Nanobody variants against a bacterial polymerase beta nucleotidyltransferase domain-containing protein

The target is a polymerase beta nucleotidyltransferase domain-containing protein from bacteria.

Target sequence: MRWNSMSPDEAPLQKRLAAIFSDTPGLCFAVLVGSRATGAASSSSDWDVALQWAKPGLDMDTLACEERLRERLAHALECSLESVDLINLSSAGLAMRAAVAEEGVPLYGDAELAWFHFLSRTWRELEQWQWEREHHAA

Starting nanobody, numbered sequentially along the chain: ELQLVESGGGLVQAGGSLTVSCAASGFTISDYASGWSRQAPGKERELVAYIQISGSKAYEDTVKGRFTISRDNAKNTLYLQMNSLKPEDTAMYYCARMDVSDDEGIYWGQGTQVTVSG

Structure prediction before any mutation:
């Protein structure tokens, strides 16, 4: 797997990606997901990156920041723009948020309060969903 | 049969240290994200420490720097090392496994009581 934060061969790319994210206004955290996070990727696999913005919802400034971020990531990853898939966690469903919490590989912002709040909120929603499933069948 | 069994709770004086353990059976602990939650009397259960499949760790703000989550994959066991304990850390501590693909969502242990006096 190309993405392993413990691998020396990946350290320069990881540092460059972290620098790109840290230079992105309003970004709280970024997490690698999908096949590259789980180790199932090929060289042609997409780069799926989940993002949490400080300002939730549809905002033209945020959309512009996402497009600029996509361009910078594609350049650093040496891939096409179409190979970078950005996921806005503010609009993502529970299944996607749970996958991020379980399998995601933090690229930026994992020491911040926003990340633990995301994990805690996702965990609580899964508890509620599980309770509803068990009692709906009754 | 899936089981999570917590142990190591007890009474400890403020400023002291304690390690609680969670032995997993019926599944491999490192294949799942896991965590520790706690529930104090009259309060909701709250997540305090989390470890992803990758080994990445995250902590609730009031325990950061004092608590450490870890796994021992050879023993199939999750740990929470608690240092500089305070009376407000008094709670029933639960370990849990997360897996949305399993239709169960979260699988909980029975809990171990930690009481911090003084």
């Amino acid at each position: 797997m190309r993405w392993n934060s413990m691998s020396p061969d990946e350290a320069p790319l990881q540092k460059r990606l972290a620098a790109i994210f840290s230079d992105t206004p309003g970004l709280c955290f970024a997490v690698l997901v999908g096949s590259r996070a789980t180790g199932a990727a090929s060289s042609s696999s997409d780069w799926d990156v989940a993002l949490q913005w400080a300002k939730p919802g549809l905002d033209m400034d945020t959309l512009a920041c996402e497009e600029r971020l996509r361009e910078r990531l594609a350049h650093a990853l040496e891939c096409s723009l179409e190979s970078v898939d950005l996921i806005n966690l503010s609009s993502a469903g529970l299944a996607m948020r749970a996958a991020v919490a379980e399998e995601g590989v933090p690229l930026y912002g994992d020491a911040e309060l926003a990340w633990f709040h995301f994990l805690s909120r996702t965990w609580r929603e899964l508890e509620q969903w599980q309770w509803e499933r068990e009692h709906h069948a009754a | 049969e899936l089981q999570l069994v917590e142990s190591g709770g007890g009474l400890v004086q403020a400023g002291g240290s304690l390690t609680v353990s969670c032995a997993a059976s019926g599944f491999t602990i490192s294949d799942y994200a896991s965590g520790w939650s706690r529930q104090a009397p009259g309060k909701e259960r709250e997540l305090v420490a989390y470890i992803q499949i990758s080994g990445s760790k995250a902590y609730e703000d009031t325990v950061k720097g004092r608590f450490t989550i870890s796994r021992d994959n050879a023993k199939n066991t999750l740990y929470l090392q608690m240092n500089s304990l305070k009376p407000e850390d008094t709670a029933m501590y639960y370990c849990a496994r997360m897996d949305v693909s399993d239709d169960e969502g979260i699988y909980w242990g029975q809990g171990t009581q930690v009481t911090v006096s003084g």

All structures and effects on binding described here come from computation, not from experiment.

Step 1. The change S54→E in the binder's CDR2 leaves predicted binding about the same. Serine only grazes target G104, whereas glutamate lies against target R2. The new contact brings no clear benefit, and the starting nanobody remains the working design.

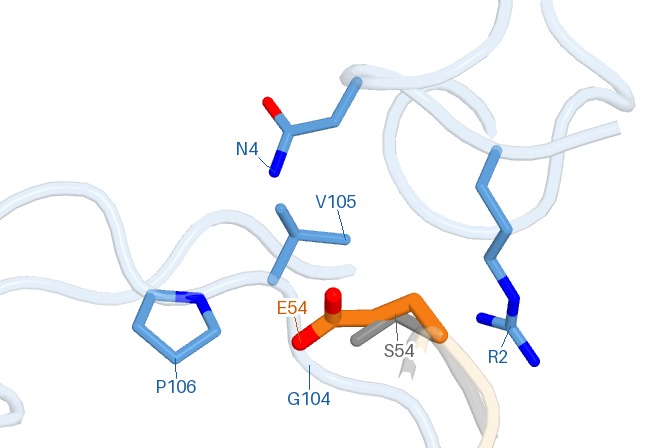
S54→E near target R2, N4 and G104, with the old side chain in gray, the new one in orange and target residues in blue. Only one of the repeated predictions is pictured each time, with dashes for its possible hydrogen bonds; the text follows the consensus of the predictions, so the two can differ.

Step 2. With Y59→N in CDR2, predicted binding is much weaker. Tyrosine makes only light contact with target F116, yet the variant has no reliable binding pose. So small a contact does not explain the loss.

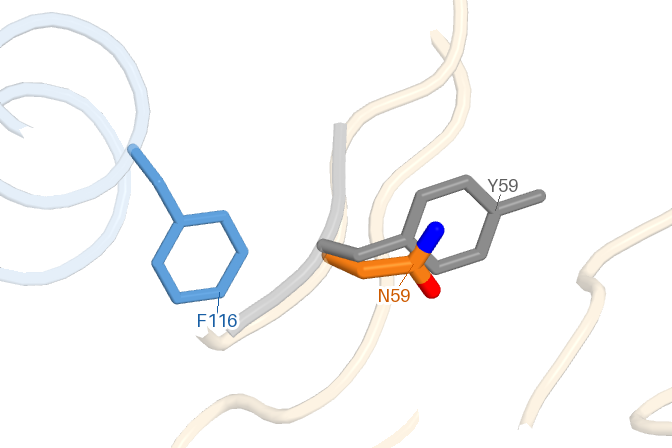
Y59→N beside target F116.

Step 3. I53→R in CDR2 is roughly level with the working design by the score. Isoleucine rests on target E102, and their backbones share a hydrogen bond. Arginine contacts target E102 and forms a salt bridge with target E103, but lacks the backbone bond. The gain and loss may cancel, and isoleucine stays.

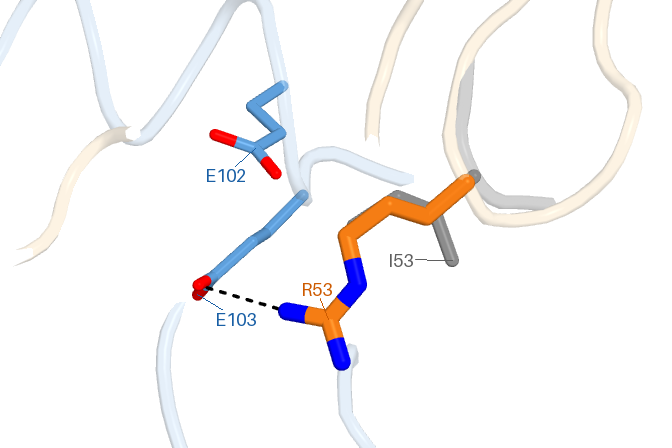
I53→R beside target E102 and E103.

Step 4. A33→H and G35→R in CDR1, A58→I in CDR2 and V100→L in CDR3 together give a far inferior design by the score. Beforehand, binder A33 sits against target E102 and binder V100 against target A98 and L126, while the other two positions lightly touch the target helix spanning W115 to W123. The variant cannot be placed with confidence. All four side chains grow, so crowding is plausible, but no single change can be blamed.

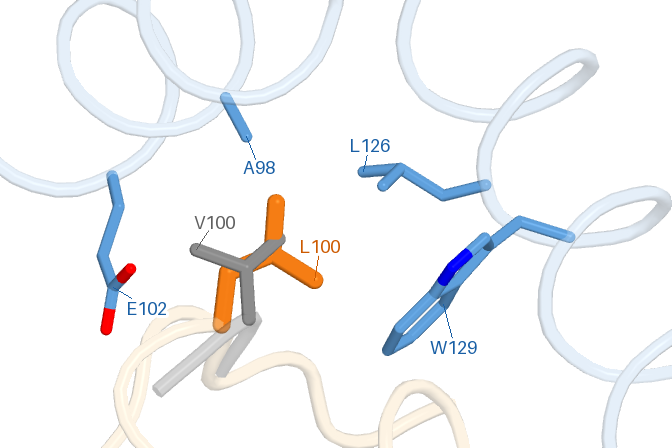
V100→L in the binder, with target A98, E102, L126 and W129.

Step 5. V100→I in CDR3 makes little difference to predicted binding. Isoleucine keeps valine's contact with target A98, gives up target L126 and forms a hydrogen bond from its backbone to target E102. The site appears to tolerate a slightly larger branched side chain, but the change is not carried forward.

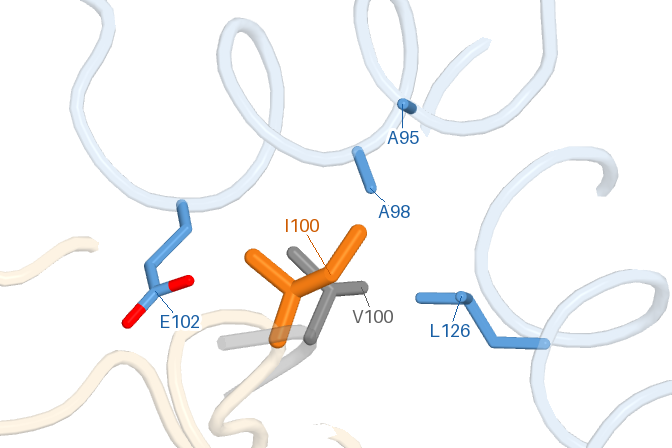
V100→I in the binder, with target A95, A98, E102 and L126.

Step 6. A33→R in CDR1, Y50→F in CDR2, and D103→E and I106→Q in CDR3 make predicted binding much weaker. In the working design, the binder's A33 meets target E102, its Y50 hydrogen-bonds to the backbone of target A101, its D103 backbone bonds to target R133, and its I106 lies on target W123 and L126. No dependable pose emerges for the variant. Bulk at position 33, removal of the tyrosine hydroxyl and a polar amide on a hydrophobic surface could each contribute.

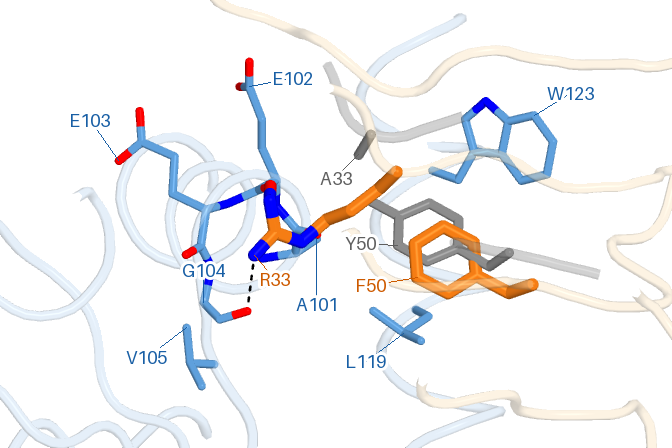
A33→R and Y50→F near target A101, E102, L119 and W123.

Step 7. G35→V in CDR1 is far inferior by the score. Glycine just reaches target W123, and with valine the complex is no longer confidently modelled. There may be no room for a substantial side chain here, which would also fit the result with arginine in step 4.

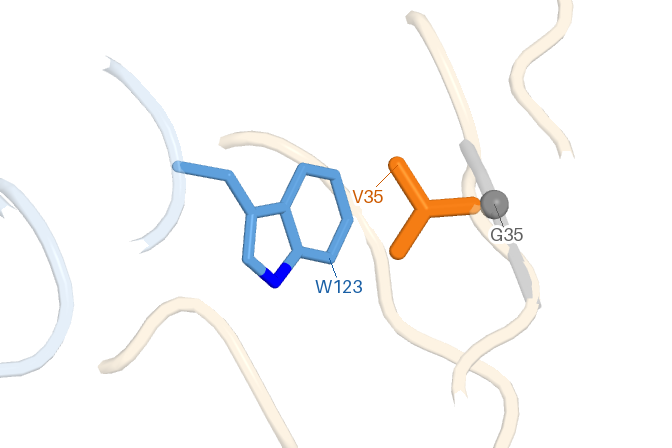
G35→V beside target W123, with the variant laid onto the earlier design's pose.

Step 8. Predicted binding is much weaker after A58→R in CDR2. Alanine sits at the edge of target W115, F116 and L119, and the arginine variant finds no convincing pose. A long, charged side chain probably suits this hydrophobic patch poorly. Size may matter as well as charge, although step 4 does not isolate the effect of isoleucine.

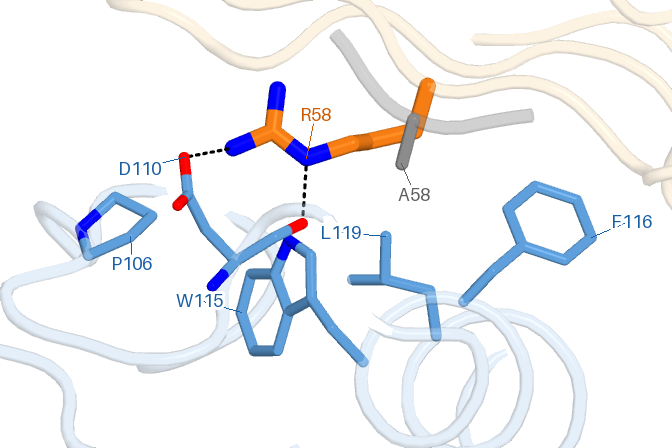
A58→R near target W115, F116 and L119.

Step 9. Q52→Y in CDR2 yields a design that is far inferior by the score. Glutamine hydrogen-bonds to the backbone of target V100, A101 and G104, where a helix ends in a loop. With tyrosine, the binder's placement is uncertain. The rigid ring may be too large for the space that glutamine occupies.

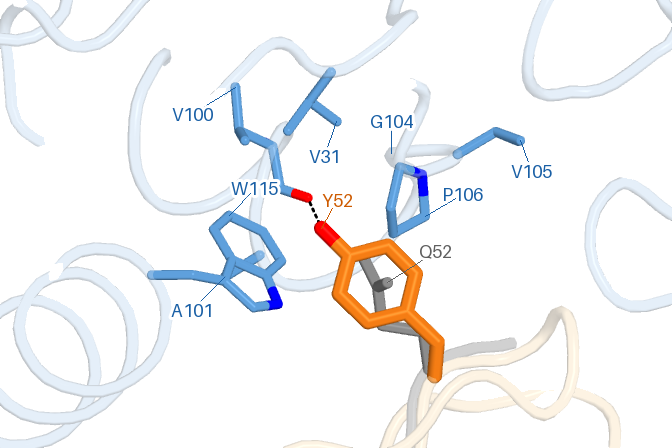
Q52→Y among target V100, A101, G104 and W115.

Step 10. With E104→M in CDR3, predicted binding is much stronger. Glutamate contributes only a hydrogen bond from its backbone to target Q130. Methionine instead settles against target L94, A95, L126 and W129, and its backbone bonds to target R133, replacing the bond from binder D103. Binder V100 also gains contact with target E102, and binder D99 no longer holds its negative charge close to that residue. The likely main benefit is that a flexible, nonpolar side chain covers a hydrophobic patch that a carboxylate cannot use. This variant becomes the working design.

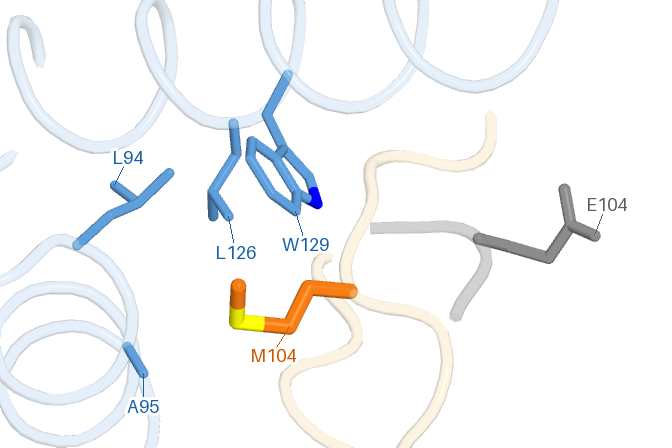
E104→M with target L94, A95, L126 and W129, the old binder laid onto the new pose.

Step 11. The combination of A33→K in CDR1, I53→R in CDR2, and D103→W and M104→Q in CDR3 is far inferior to the new working design by the score. It alters both binder residues 33 and 53 where they meet target E102, adds a large ring near target R133, and puts a polar amide in place of the methionine on the hydrophobic patch. No trustworthy pose results. Since I53→R alone is neutral in step 3, suspicion falls on the other changes, which this step does not separate.

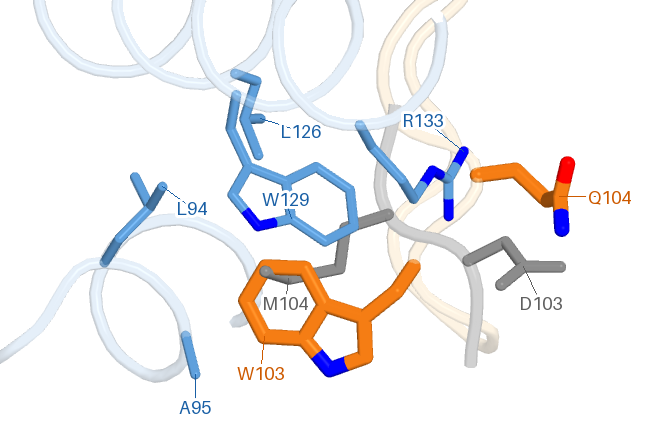
M104→Q and D103→W near target L94, A95, L126, W129 and R133.

Step 12. Y32→H in CDR1 is superior by the score. Both rings only brush target E102, so direct contact does not account for the gain. Next door, the backbone of binder A33 gains a hydrogen bond to target E102, while binder A58 eases off target F116. The smaller ring may let CDR1 sit more favorably. The working design now carries H32 and M104.

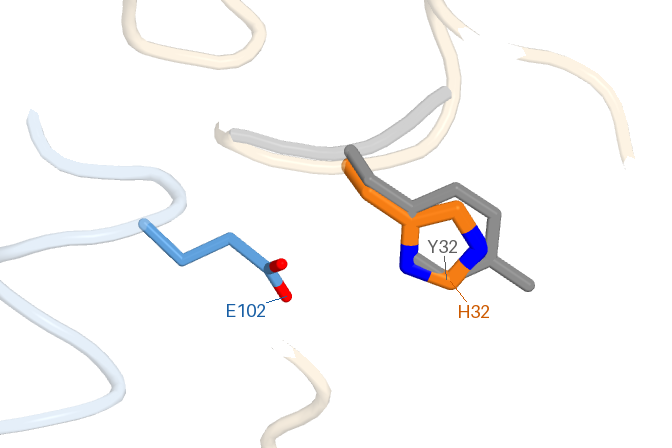
Y32→H beside target E102.

Step 13. S56→F in CDR2 weakens predicted binding. Serine contacts target P106, and phenylalanine extends this to target N4 and V105. Binder A58 regains target F116, but binder I53 loses a contact with target E103. The ring may displace CDR2 at a cost that outweighs the added surface, and serine is retained.

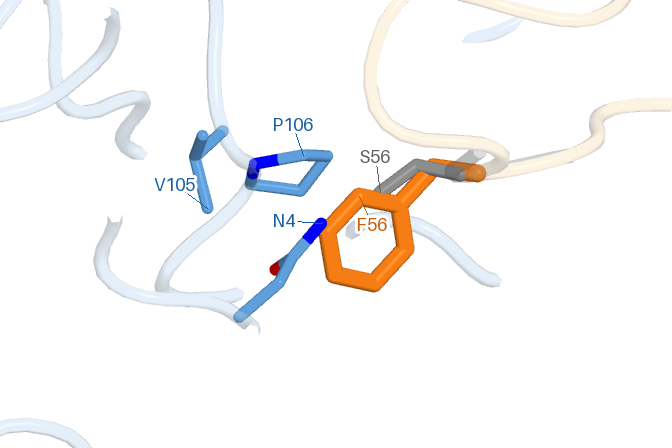
S56→F with target N4, V105 and P106.

Step 14. Y59→N, now made in the design carrying H32 and M104, is inferior by the score. This time a pose is retained, in which asparagine skims target F116 much as tyrosine does and binder A58 comes to rest on the same residue. The contacts again leave the loss unexplained. A larger, less polar side chain at position 59 may help to support the binder's own structure.

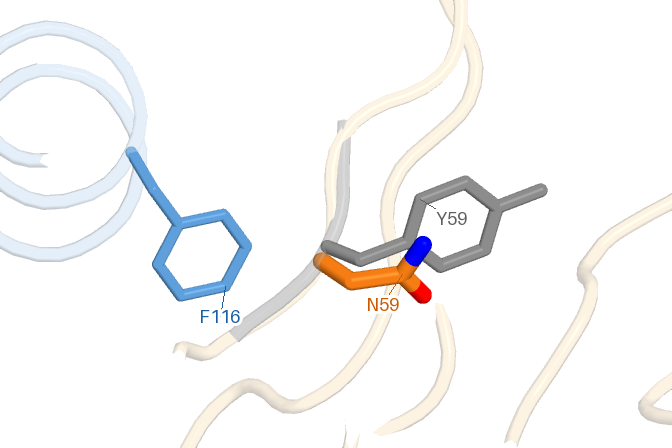
Y59→N next to target F116.

Step 15. Predicted binding is weaker with D99→R, D103→F, M104→I and Y107→N, all in CDR3. Binder F103 leans on target R133, while R99 and N107 make no lasting contact with the target. Isoleucine at 104 keeps target A95, L126 and W129 but loses target L94 and the backbone bond to target R133. Elsewhere, gains such as a hydrogen bond from binder S37 to target W123 come with losses such as a salt bridge between binder R45 and target E127. Isoleucine's shorter reach is one possible cause among several.

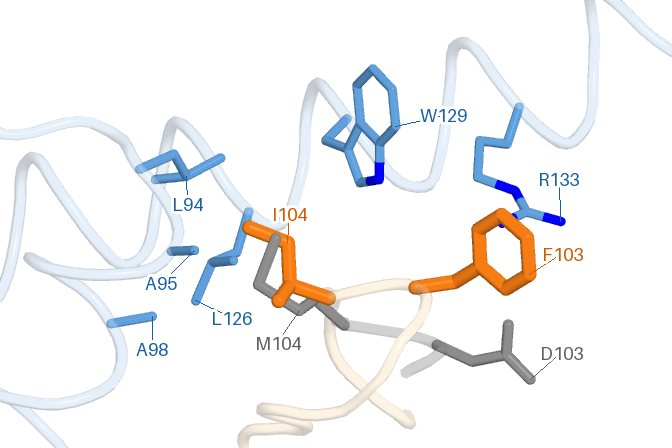
M104→I and D103→F near target L94, A95, L126, W129 and R133.

Step 16. S54→N in CDR2, together with M98→P, V100→I and Y107→F in CDR3, is far inferior by the score. Binder M98 spans target A101, E102, W123 and L126, of which proline keeps only W123. Binder N54 bonds to the backbone of target G104, binder I100 spreads onto target A99 and E103, and position 107 stays off the target. Target E102 gains a hydrogen bond from binder H32 but loses the one from binder A33. Proline is the likeliest cause, since it removes packing and constrains the loop, but it is not tested alone.

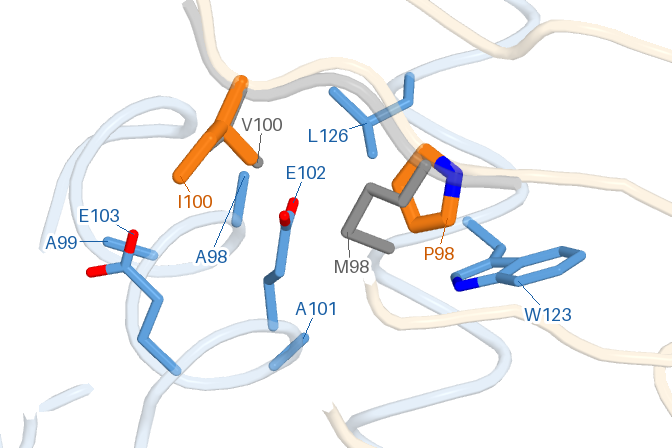
M98→P and V100→I in the binder, with target A98, A101, E102, W123 and L126.

Step 17. On its own, A33→K in CDR1 makes predicted binding much weaker. Alanine fits against target E102 and bonds to it through its backbone. Lysine might seem a good partner for that glutamate, yet the variant has no credible pose. The same holds for every variant with histidine, arginine or lysine here, which suggests that small size matters more than complementary charge.

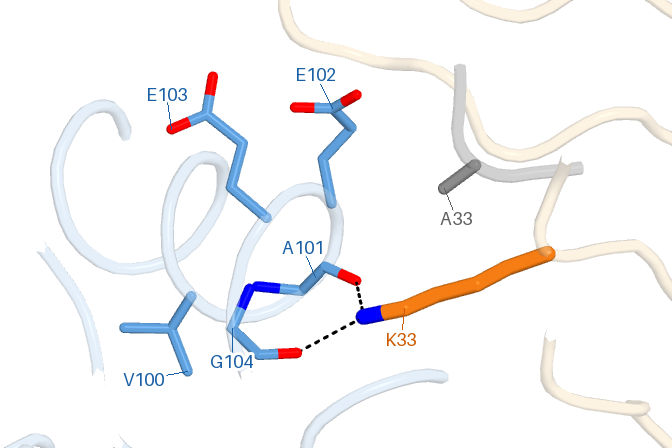
A33→K near target A101, E102 and E103.

Step 18. S34→A in CDR1, Q52→L and Y59→L in CDR2, and D99→E in CDR3 make predicted binding stronger. Leucine at 52 exchanges glutamine's hydrogen bonds for packing against target A101, G104 and W115, and binder S54 now bonds to the backbone of target G104. Binder A34, L59 and E99 only graze target W123, F116 and E102, respectively, and binder M104 loses contact with target A95. The new packing at 52 may drive the gain, but the credit belongs to the set. Glutamine's bonds are evidently dispensable here, which supports size or shape as the problem in step 9. All four changes are kept.

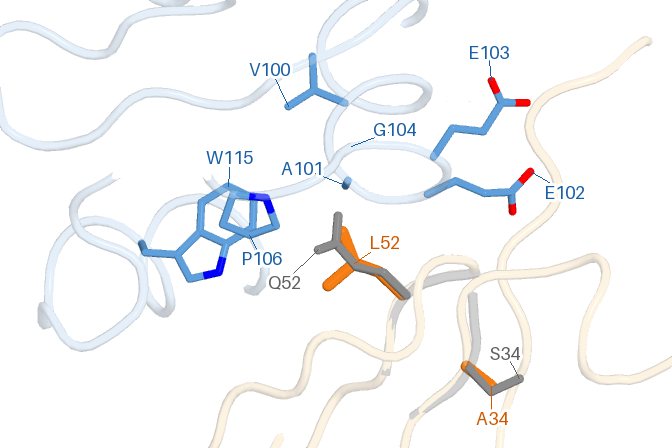
Q52→L and S34→A with target A101, E102, G104 and W115.

The best design in the series is that of step 18, which differs from the start by Y32→H, S34→A, Q52→L, Y59→L, D99→E and E104→M. It is far superior to the start by the score, and its interface is predicted with confidence.

Final sequence: ELQLVESGGGLVQAGGSLTVSCAASGFTISDHAAGWSRQAPGKERELVAYILISGSKALEDTVKGRFTISRDNAKNTLYLQMNSLKPEDTAMYYCARMEVSDDMGIYWGQGTQVTVSG

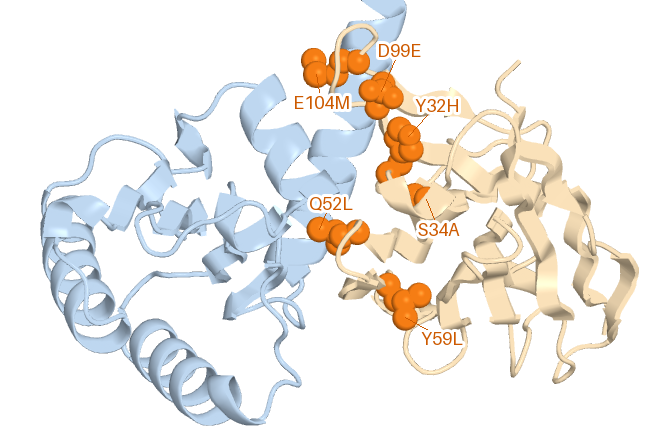
The whole final complex, with the target in pale blue, the binder in pale orange and side chains that differ from the start as orange spheres.

Against this target, the predictions favor a binder that covers the hydrophobic faces of the helices with nonpolar side chains. The clearest preference is for methionine at binder position 104, long and flexible enough to reach target L94, L126 and W129. The binder's L47, Y50, A96, M98, I106 and W108 surround target W123, although none of them is varied alone. Around the end of the helix bearing target E102, the favored arrangement has hydrogen bonds from the backbones of binder A33 and I53 to that residue, and from binder Y50 and S54 to the nearby target backbone. It goes with histidine at binder position 32, leucine or glutamine at 52, tyrosine or leucine at 59, and valine or isoleucine at 100.

The predictions disfavor enlarging the binder's small residues at 33, 35, 56 and 58, placing tyrosine at 52 or asparagine at 59, and leaving glutamate at 104. Proline at 98 and glutamine or isoleucine at 104 also look unfavorable, though only on the evidence of combined changes. Charges placed opposite target charges bring no predicted gain at binder positions 53 and 54 and a large loss at 33, so close fit and hydrophobic coverage appear to count for more than added ion pairs.